# A nanobody against a DUF1858 domain

How do you grip a surface where greasy side chains sit right beside a charge and a scatter of polar groups? Covering the first can mean stripping water from the others, which then need new partners. That was the problem posed by this site on a DUF1858 domain-containing protein from Desulfobacter.

The target: MTDKSENSSSTGAIEPGMTVLDIVSTYSATQEVFKRWDDKAGECICCNALFEPLETVSEKYNLDLSALVQELKKAADNCRNRINP

The starting nanobody: EVQLQASGGGLVQAGGSLRLSCAASGRTSSIILMAWFRQAPGKEREFVTAILWIMGTASYTDSVKGRFTISRDNAKNTVYLEMNSLKPEDTAVYYCATMTRPSGGPLDIEGLFDYWGQGTQVTVSS

Backbone model:
Amino acid sequence: MTDKSENSSSTGAIEPGMTVLDIVSTYSATQEVFKRWDDKAGECICCNALFEPLETVSEKYNLDLSALVQELKKAADNCRNRINP
Amino acid sequence: EVQLQASGGGLVQAGGSLRLSCAASGRTSSIILMAWFRQAPGKEREFVTAILWIMGTASYTDSVKGRFTISRDNAKNTVYLEMNSLKPEDTAVYYCATMTRPSGGPLDIEGLFDYWGQGTQVTVSS
Repeated sequence: MTDKSENSSSTGAIEPGMTVLDIVSTYSATQEVFKRWDDKAGECICCNALFEPLETVSEKYNLDLSALVQELKKAADNCRNRINP
Repeated sequence: EVQLQASGGGLVQAGGSLRLSCAASGRTSSIILMAWFRQAPGKEREFVTAILWIMGTASYTDSVKGRFTISRDNAKNTVYLEMNSLKPEDTAVYYCATMTRPSGGPLDIEGLFDYWGQGTQVTVSS
């Protein structure tokens, strides 16, 4: 499947350029993923990096970005229908 | 639509405390995030704190960490801002705001919020 840098926007993919808020506001179940990763970060990610892109979060806390993205995608799949108004 | 009513402002001496309330009514089931902003005289409105509605997780701007606490009461659809160790620099009109639609990408923080309450004045005398 295509993984182009240009996102068609209707797919709902988790991308490293999205902020923590983008992700949790779109996929409420992803908050639990961030809570699990707080131990690795040494502090609450949603509390301290809510407006930061995932790339910045991974750099700030020395986290495995690809692993984090994979777990977020998994949680987002469970929350797929939460997007619409 | 969501309607917000902020209250609890007032005059307090430096080092004192105040508790603000923001009651939400209307279509409150759509609330994703509730926040407090403030605007000091002659300055732009700035983010103070927010609480994620589902999990109750709070975020704070650096200048208020350790002094301010946001909380929510699910039964009343109300958020609170407990302000301790107040400084003259905290003097501002405080606004509560809600985000009821998912973020569409990196945006100015203020632009994420679609419903705003009337402000409540907090004045901290030295």

On the target, helices supplied L21, D22, V24, S25, T26, Q31, K35 and C46 to N48, while loops supplied L50, F51 and P53. Numbering runs sequentially along each chain.

Every structure and every shift in binding here was computed, and none was checked by experiment. A script chose the mutations, and each mutant was compared with the best design so far, the parent.

## 1. P102N+I109V

We began in CDR3, where P102 lay against target S25 and T26, and I109 against target F51. The mutant ranked about the same, so the parent stayed. N102 hydrogen-bonded to S25, T26 and the D22 backbone, and V109 still reached F51. The new bonds may only have repaid the cost of shedding water.

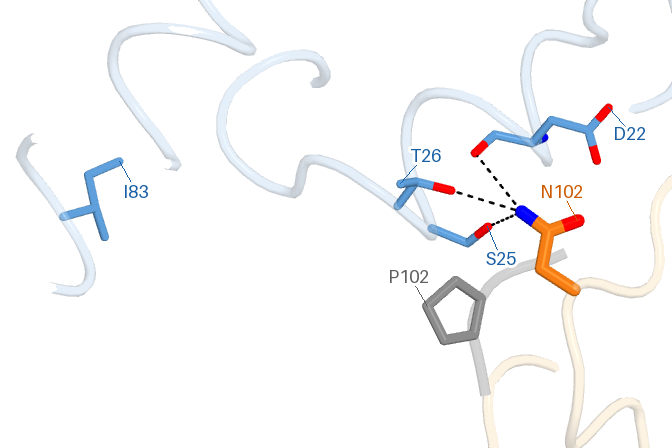
P102N near target D22, S25 and T26, with the old side chain gray, the new one orange and target residues blue. Only one of the repeated predictions is pictured each time, with dashes for its possible hydrogen bonds; the text follows the consensus of the predictions, so the two can differ.

## 2. L52S+M55Y+T57N

These CDR2 residues touched target V24, Q31 and C46, respectively. The result was a large predicted loss, with no reliable placement of the nanobody. Serine at 52 may have left V24 uncovered, though any of the three could have been responsible.

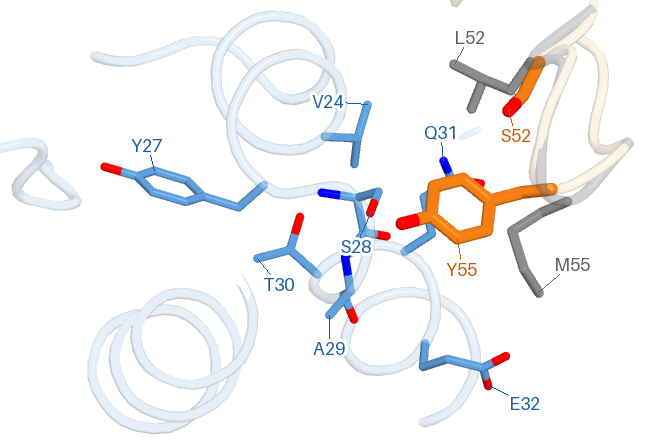
M55Y and L52S, laid onto the parent's pose, near target V24, S28 and Q31.

## 3. L33T+T57Y+M99D

L33 in CDR1 and M99 in CDR3 both rested on target L21, while T57 met target C46. This mutant ranked worse, and its pose was uncertain. Plausibly, polar groups suited L21 poorly, and aspartate brought a like charge near target D22.

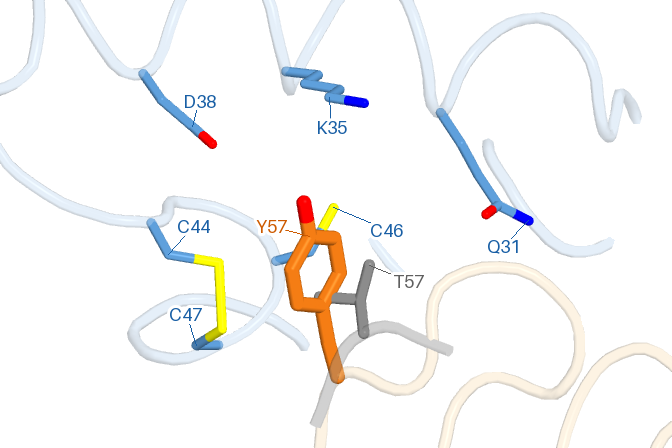
T57Y near target Q31, C44, C46 and C47.

## 4. P102I+I109T

Again the mutations fell on the proline over target S25 and T26 and the isoleucine on target F51. Binding was predicted to be far weaker, and no convincing complex emerged. Threonine may have been too polar for the phenyl ring, or isoleucine awkward in the loop.

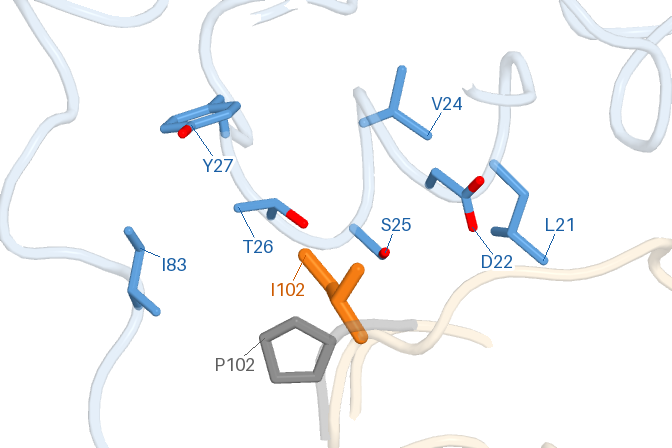
P102I, laid onto the parent's pose, near target D22, S25 and T26.

## 5. I54F+M99A

I54 in CDR2 had no stable partner, and M99 touched target L21. The predicted binding was essentially unchanged. Neither new side chain held a contact, although the binder's G104 backbone gained a hydrogen bond to target D22. Either methionine had contributed little, or its loss was offset.

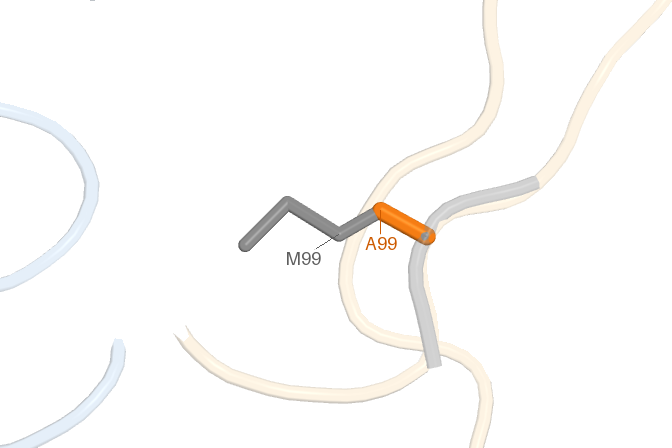
M99A, with the old binder laid onto the new pose and no target residue close enough to draw.

## 6. S59F+I109M

S59 in CDR2 hydrogen-bonded to the target's C47 backbone and touched C47 and L50; I109 sat on target F51. The mutant ranked level with the parent, which was retained. F59 spread over C47, N48, L50 and F51, M109 kept F51, and the binder's G105 backbone bonded to target D22. These additions perhaps just balanced the lost serine bond.

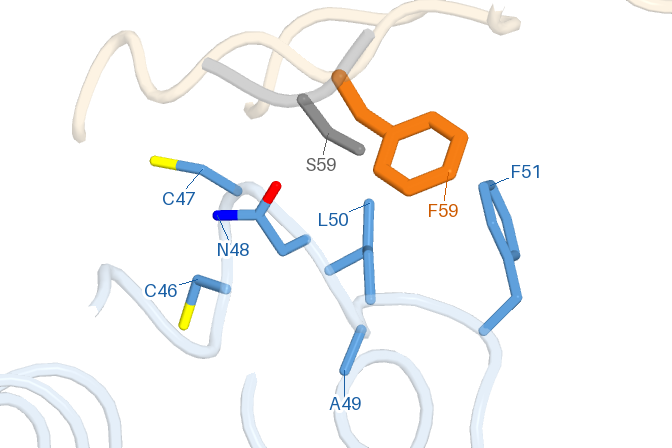
S59F near target C47, N48, L50 and F51.

## 7. I32L+M99Y

I32 in CDR1 leaned on target S25, and M99 on target L21. The pair was predicted to bind more tightly and became the parent. L32 only grazed S25, but Y99 covered L21 and S25 and hydrogen-bonded to target D22. The binder's G104 and G105 backbones also bonded to D22, and its L52 reached target L50.

Why might tyrosine suit this spot? Its ring can cover a leucine while its hydroxyl satisfies the neighbouring carboxylate. Still, the two mutations shared the credit.

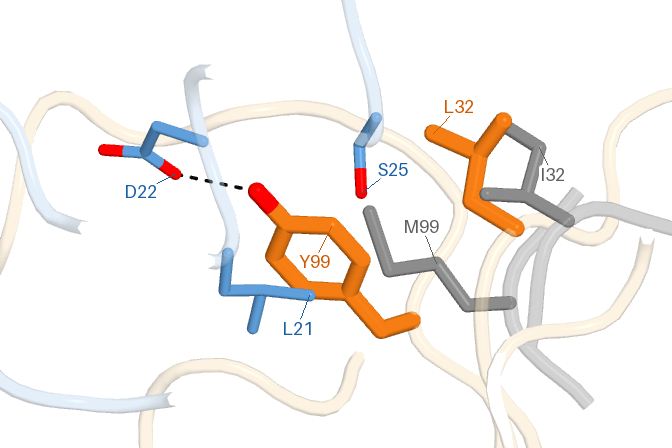
M99Y and I32L near target L21, D22 and S25.

## 8. L33E+T57I+Y99H

In the new parent, L33 touched target L21, L50 and F51, T57 touched C46, and Y99 spanned L21, S25 and D22. The mutant ranked far worse and had no dependable pose. Placing glutamate among three hydrophobic side chains was one likely cost.

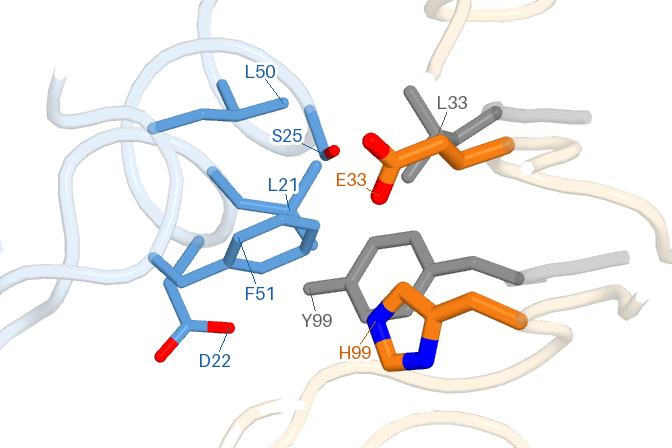
L33E and Y99H near target L21, D22, L50 and F51.

## 9. A58I+Y99F

A58 in CDR2 just brushed target C47, while Y99 offered its hydroxyl to target D22. The predicted loss was large, and the docking became uncertain. Phenylalanine keeps the ring without the hydroxyl, which suggested that the bond mattered, although crowding by I58 could not be excluded.

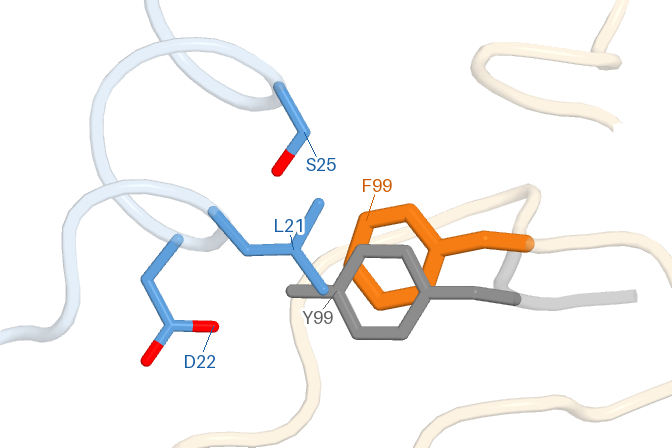
Y99F near target L21, D22 and S25.

## 10. T57Y+G105S+I109T

T57 met target C46, the G105 backbone bonded to target D22, and I109 lay on target F51. These mutations were expected to hurt badly, and no trustworthy pose remained. T57Y and I109T had each appeared in an earlier loss, so bulk at 57 and polarity at 109 were both suspects.

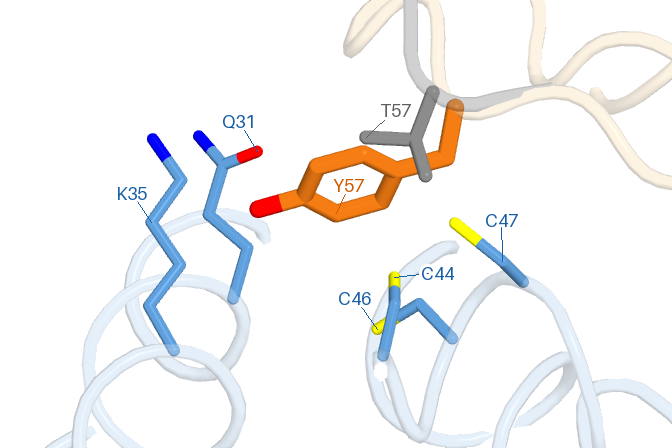
T57Y near target Q31, C44, C46 and C47.

## 11. L52N+I109V

L52 bridged target V24 and L50, and I109 contacted target F51. The mutant ranked far worse, without a settled binding mode. Since valine at 109 had been tolerated in mutant 1, the likelier cause was a polar amide between two hydrophobic residues.

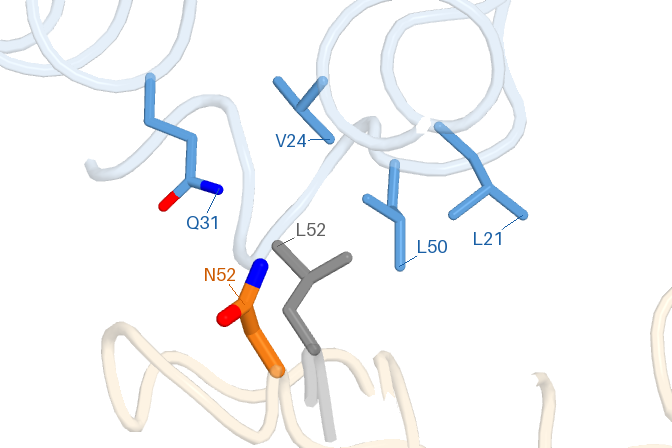
L52N near target L21, V24 and L50.

## 12. L52V+Y99M+I109V

Here the same two positions changed along with Y99, the partner of target L21, S25 and D22. The modelled interface deteriorated sharply. V52 kept L50 but lost V24, M99 kept only L21, and V109 stayed on F51. The binder's L33 also lost target L50, and new contacts from its M55 and S103 evidently did not compensate. Hydrophobic character seemed insufficient without the reach or the hydroxyl.

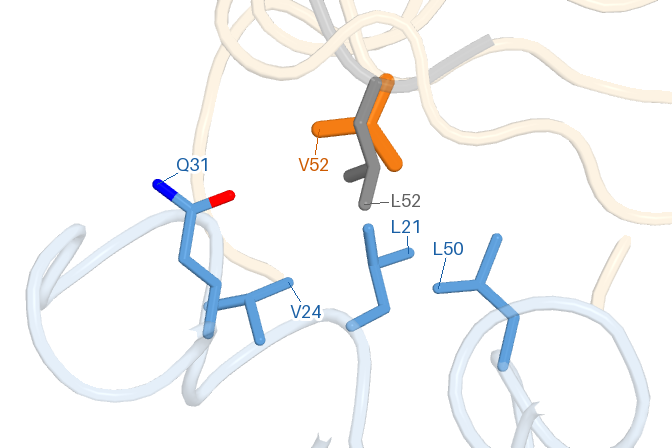
L52V near target L21, V24 and L50.

## 13. W53I+S103G

W53 in CDR2 had no lasting target contact, and S103 in CDR3 scarcely met target D22. This was a predicted gain, and both mutations were carried forward. I53 also made no steady contact, but G103 bonded to D22 through its backbone. Meanwhile, the binder's G104 lost its D22 bond and L52 lost target L50. Glycine may have let the loop turn more comfortably, though the contacts alone did not explain the gain.

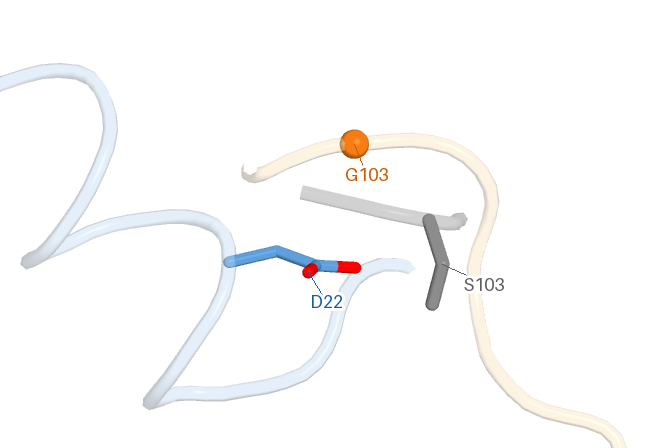
S103G near target D22.

## 14. L52N+P102L

L52 now rested on target V24, and P102 on target S25. Much weaker binding was predicted, and the nanobody could not be placed with confidence. Asparagine at 52 had accompanied a large loss before, again suggesting that V24 needed a nonpolar partner.

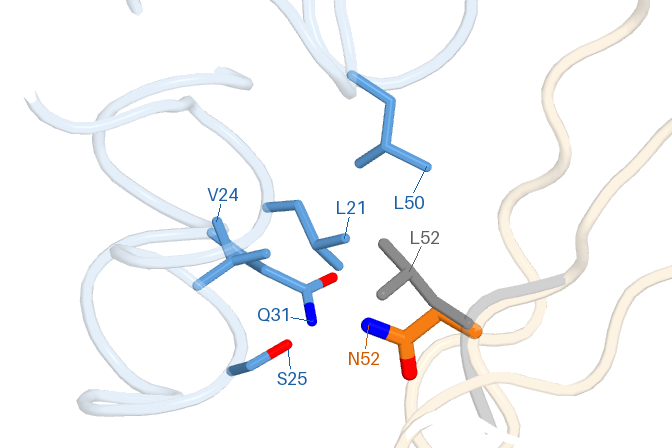
L52N, laid onto the parent's pose, near target L21, V24 and L50.

## 15. L32N+M55Y+G103N

L32 skimmed target S25, M55 lay along target Q31, and the G103 backbone bonded to target D22. The mutant ranked worse. N32 packed against S25, and Y55 kept Q31 while bonding to the target's S28 backbone, but N103 hardly reached D22. Losing that backbone bond may have outweighed the additions.

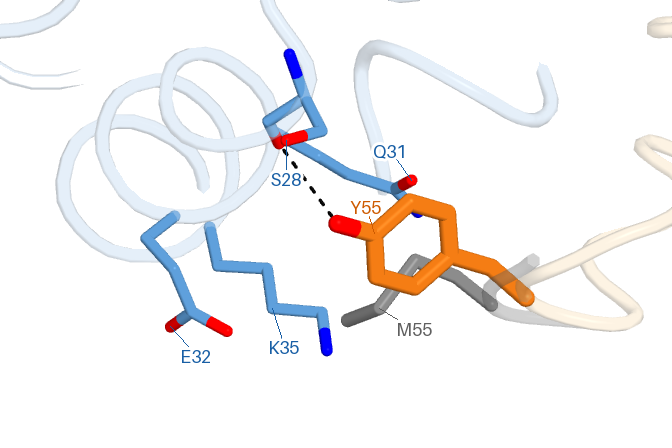
M55Y near target S28, Q31 and K35.

## 16. T57S+P106T+D108P

T57 touched target C46 and C47, whereas P106 and D108 in CDR3 had no regular partners. The modelled interface improved, making this the new parent. S57 lightly brushed target C44, C46 and C47, T106 reached target P53, and P108 made no steady contact.

Elsewhere, the binder's L52 regained target L50, M55 reached C46, and G104 bonded to D22 again. Its S59 lost packing on C47, K65 its bond to N48, and F113 its contact with F51. A smaller residue at 57 and a reshaped CDR3 may have allowed a better seating, but their effects could not be separated.

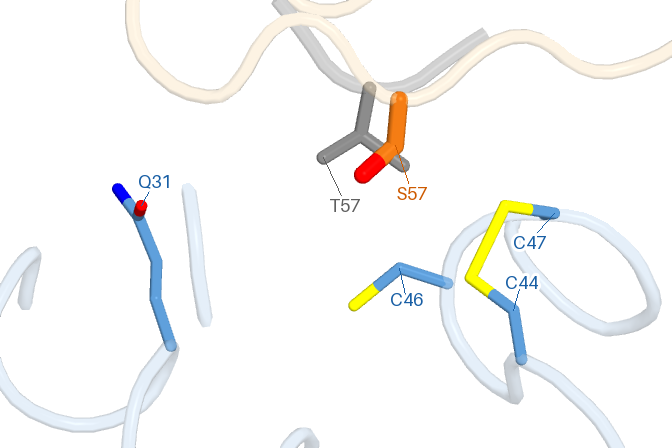
T57S near target C44, C46 and C47.

## 17. Y99I+P102G

Both old residues touched target S25, and Y99 also held target L21 and D22. A large loss was predicted. I99 retained only L21, and G102 made glancing contacts. The binder's L33 lost target L21, L50 and F51, although L52 and S59 gained contacts. The nanobody had apparently shifted away from its hydrophobic footing.

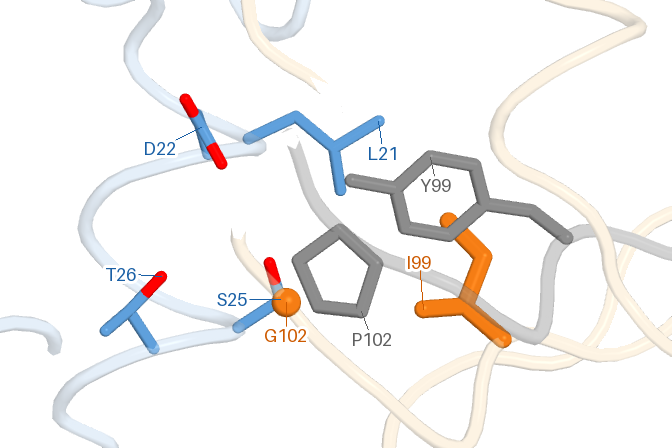
Y99I and P102G near target L21, D22, S25 and T26.

## 18. I54R+Y99M+G103S

I54 lay at the fringe of target Q31, while Y99 and G103 both bonded to target D22. This mutant ranked far worse. R54 only skirted target S28 and Q31, M99 touched just L21, and S103 made marginal contact with D22. The binder's T106 also left target P53. Removing two bonds to one carboxylate was the likely cost.

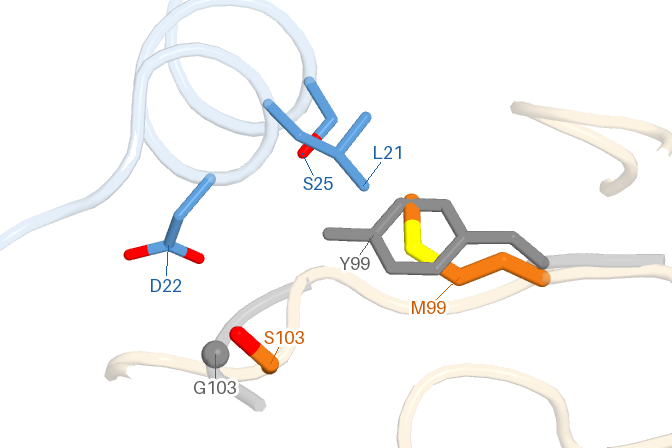
Y99M and G103S near target L21, D22 and S25.

## 19. L52Y+S57V+S59D

L52 covered target V24 and L50, S57 grazed the nearby cysteines, and S59 bonded to the target's C47 backbone. The combination was expected to hurt severely and gave no credible pose. The larger side chains may have crowded CDR2, and aspartate, unlike serine, normally cannot donate a hydrogen bond.

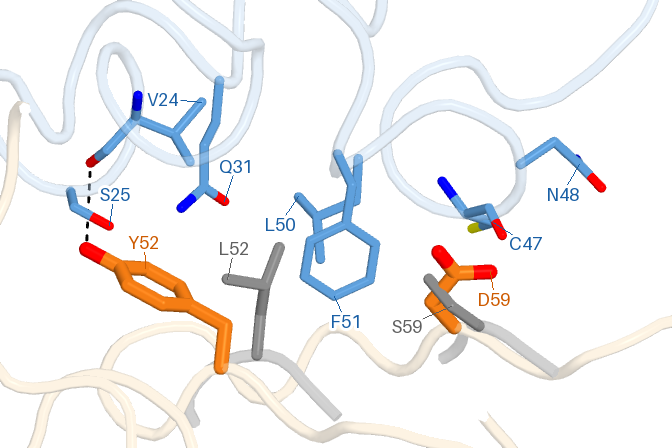
L52Y and S59D near target V24, C47, L50 and F51.

## What this target wants

The best design was mutant 16, carrying I32L+W53I+T57S+M99Y+S103G+P106T+D108P. It ranked far better than the start, with a confidently predicted interface.

Its sequence: EVQLQASGGGLVQAGGSLRLSCAASGRTSSILLMAWFRQAPGKEREFVTAILIIMGSASYTDSVKGRFTISRDNAKNTVYLEMNSLKPEDTAVYYCATYTRPGGGTLPIEGLFDYWGQGTQVTVSS

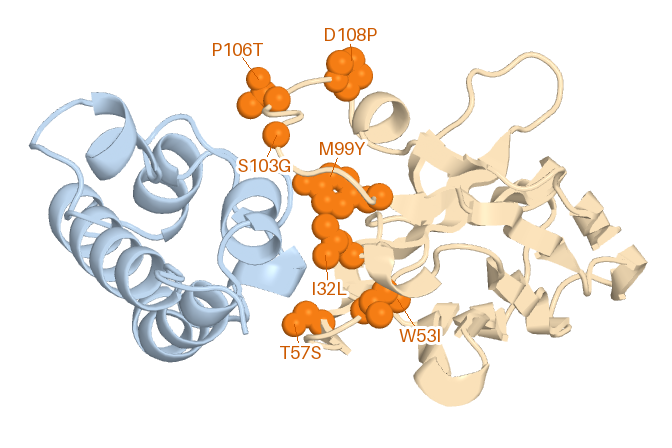
The final complex, target pale blue and binder pale orange, with side chains that differ from the start as orange spheres.

So what did the predictions favor? First, hydrogen-bond donors around target D22: a tyrosine at binder position 99, whose ring also covered target L21 and S25, and the backbone of glycines 103 to 105.

Second, they favored nonpolar cover for target L21, V24, L50 and F51, supplied by the binder's L33, F47, L52, I109 and L112. Position 109 tolerated valine or methionine in some combinations, while every mutant that replaced L52 ranked far worse.

Around these, the favored binder had a small residue at 57 beside the target's cysteines, S59 bonded to the C47 backbone, M55 along Q31, K35 and C46, P102 on S25, and T106 on P53.

Because mutations always came in groups, the warnings are inferences. The predictions argued against polar or charged residues at binder positions 33, 52 and 109, anything larger than threonine at 57, and giving up Y99 or G103 once they were in place.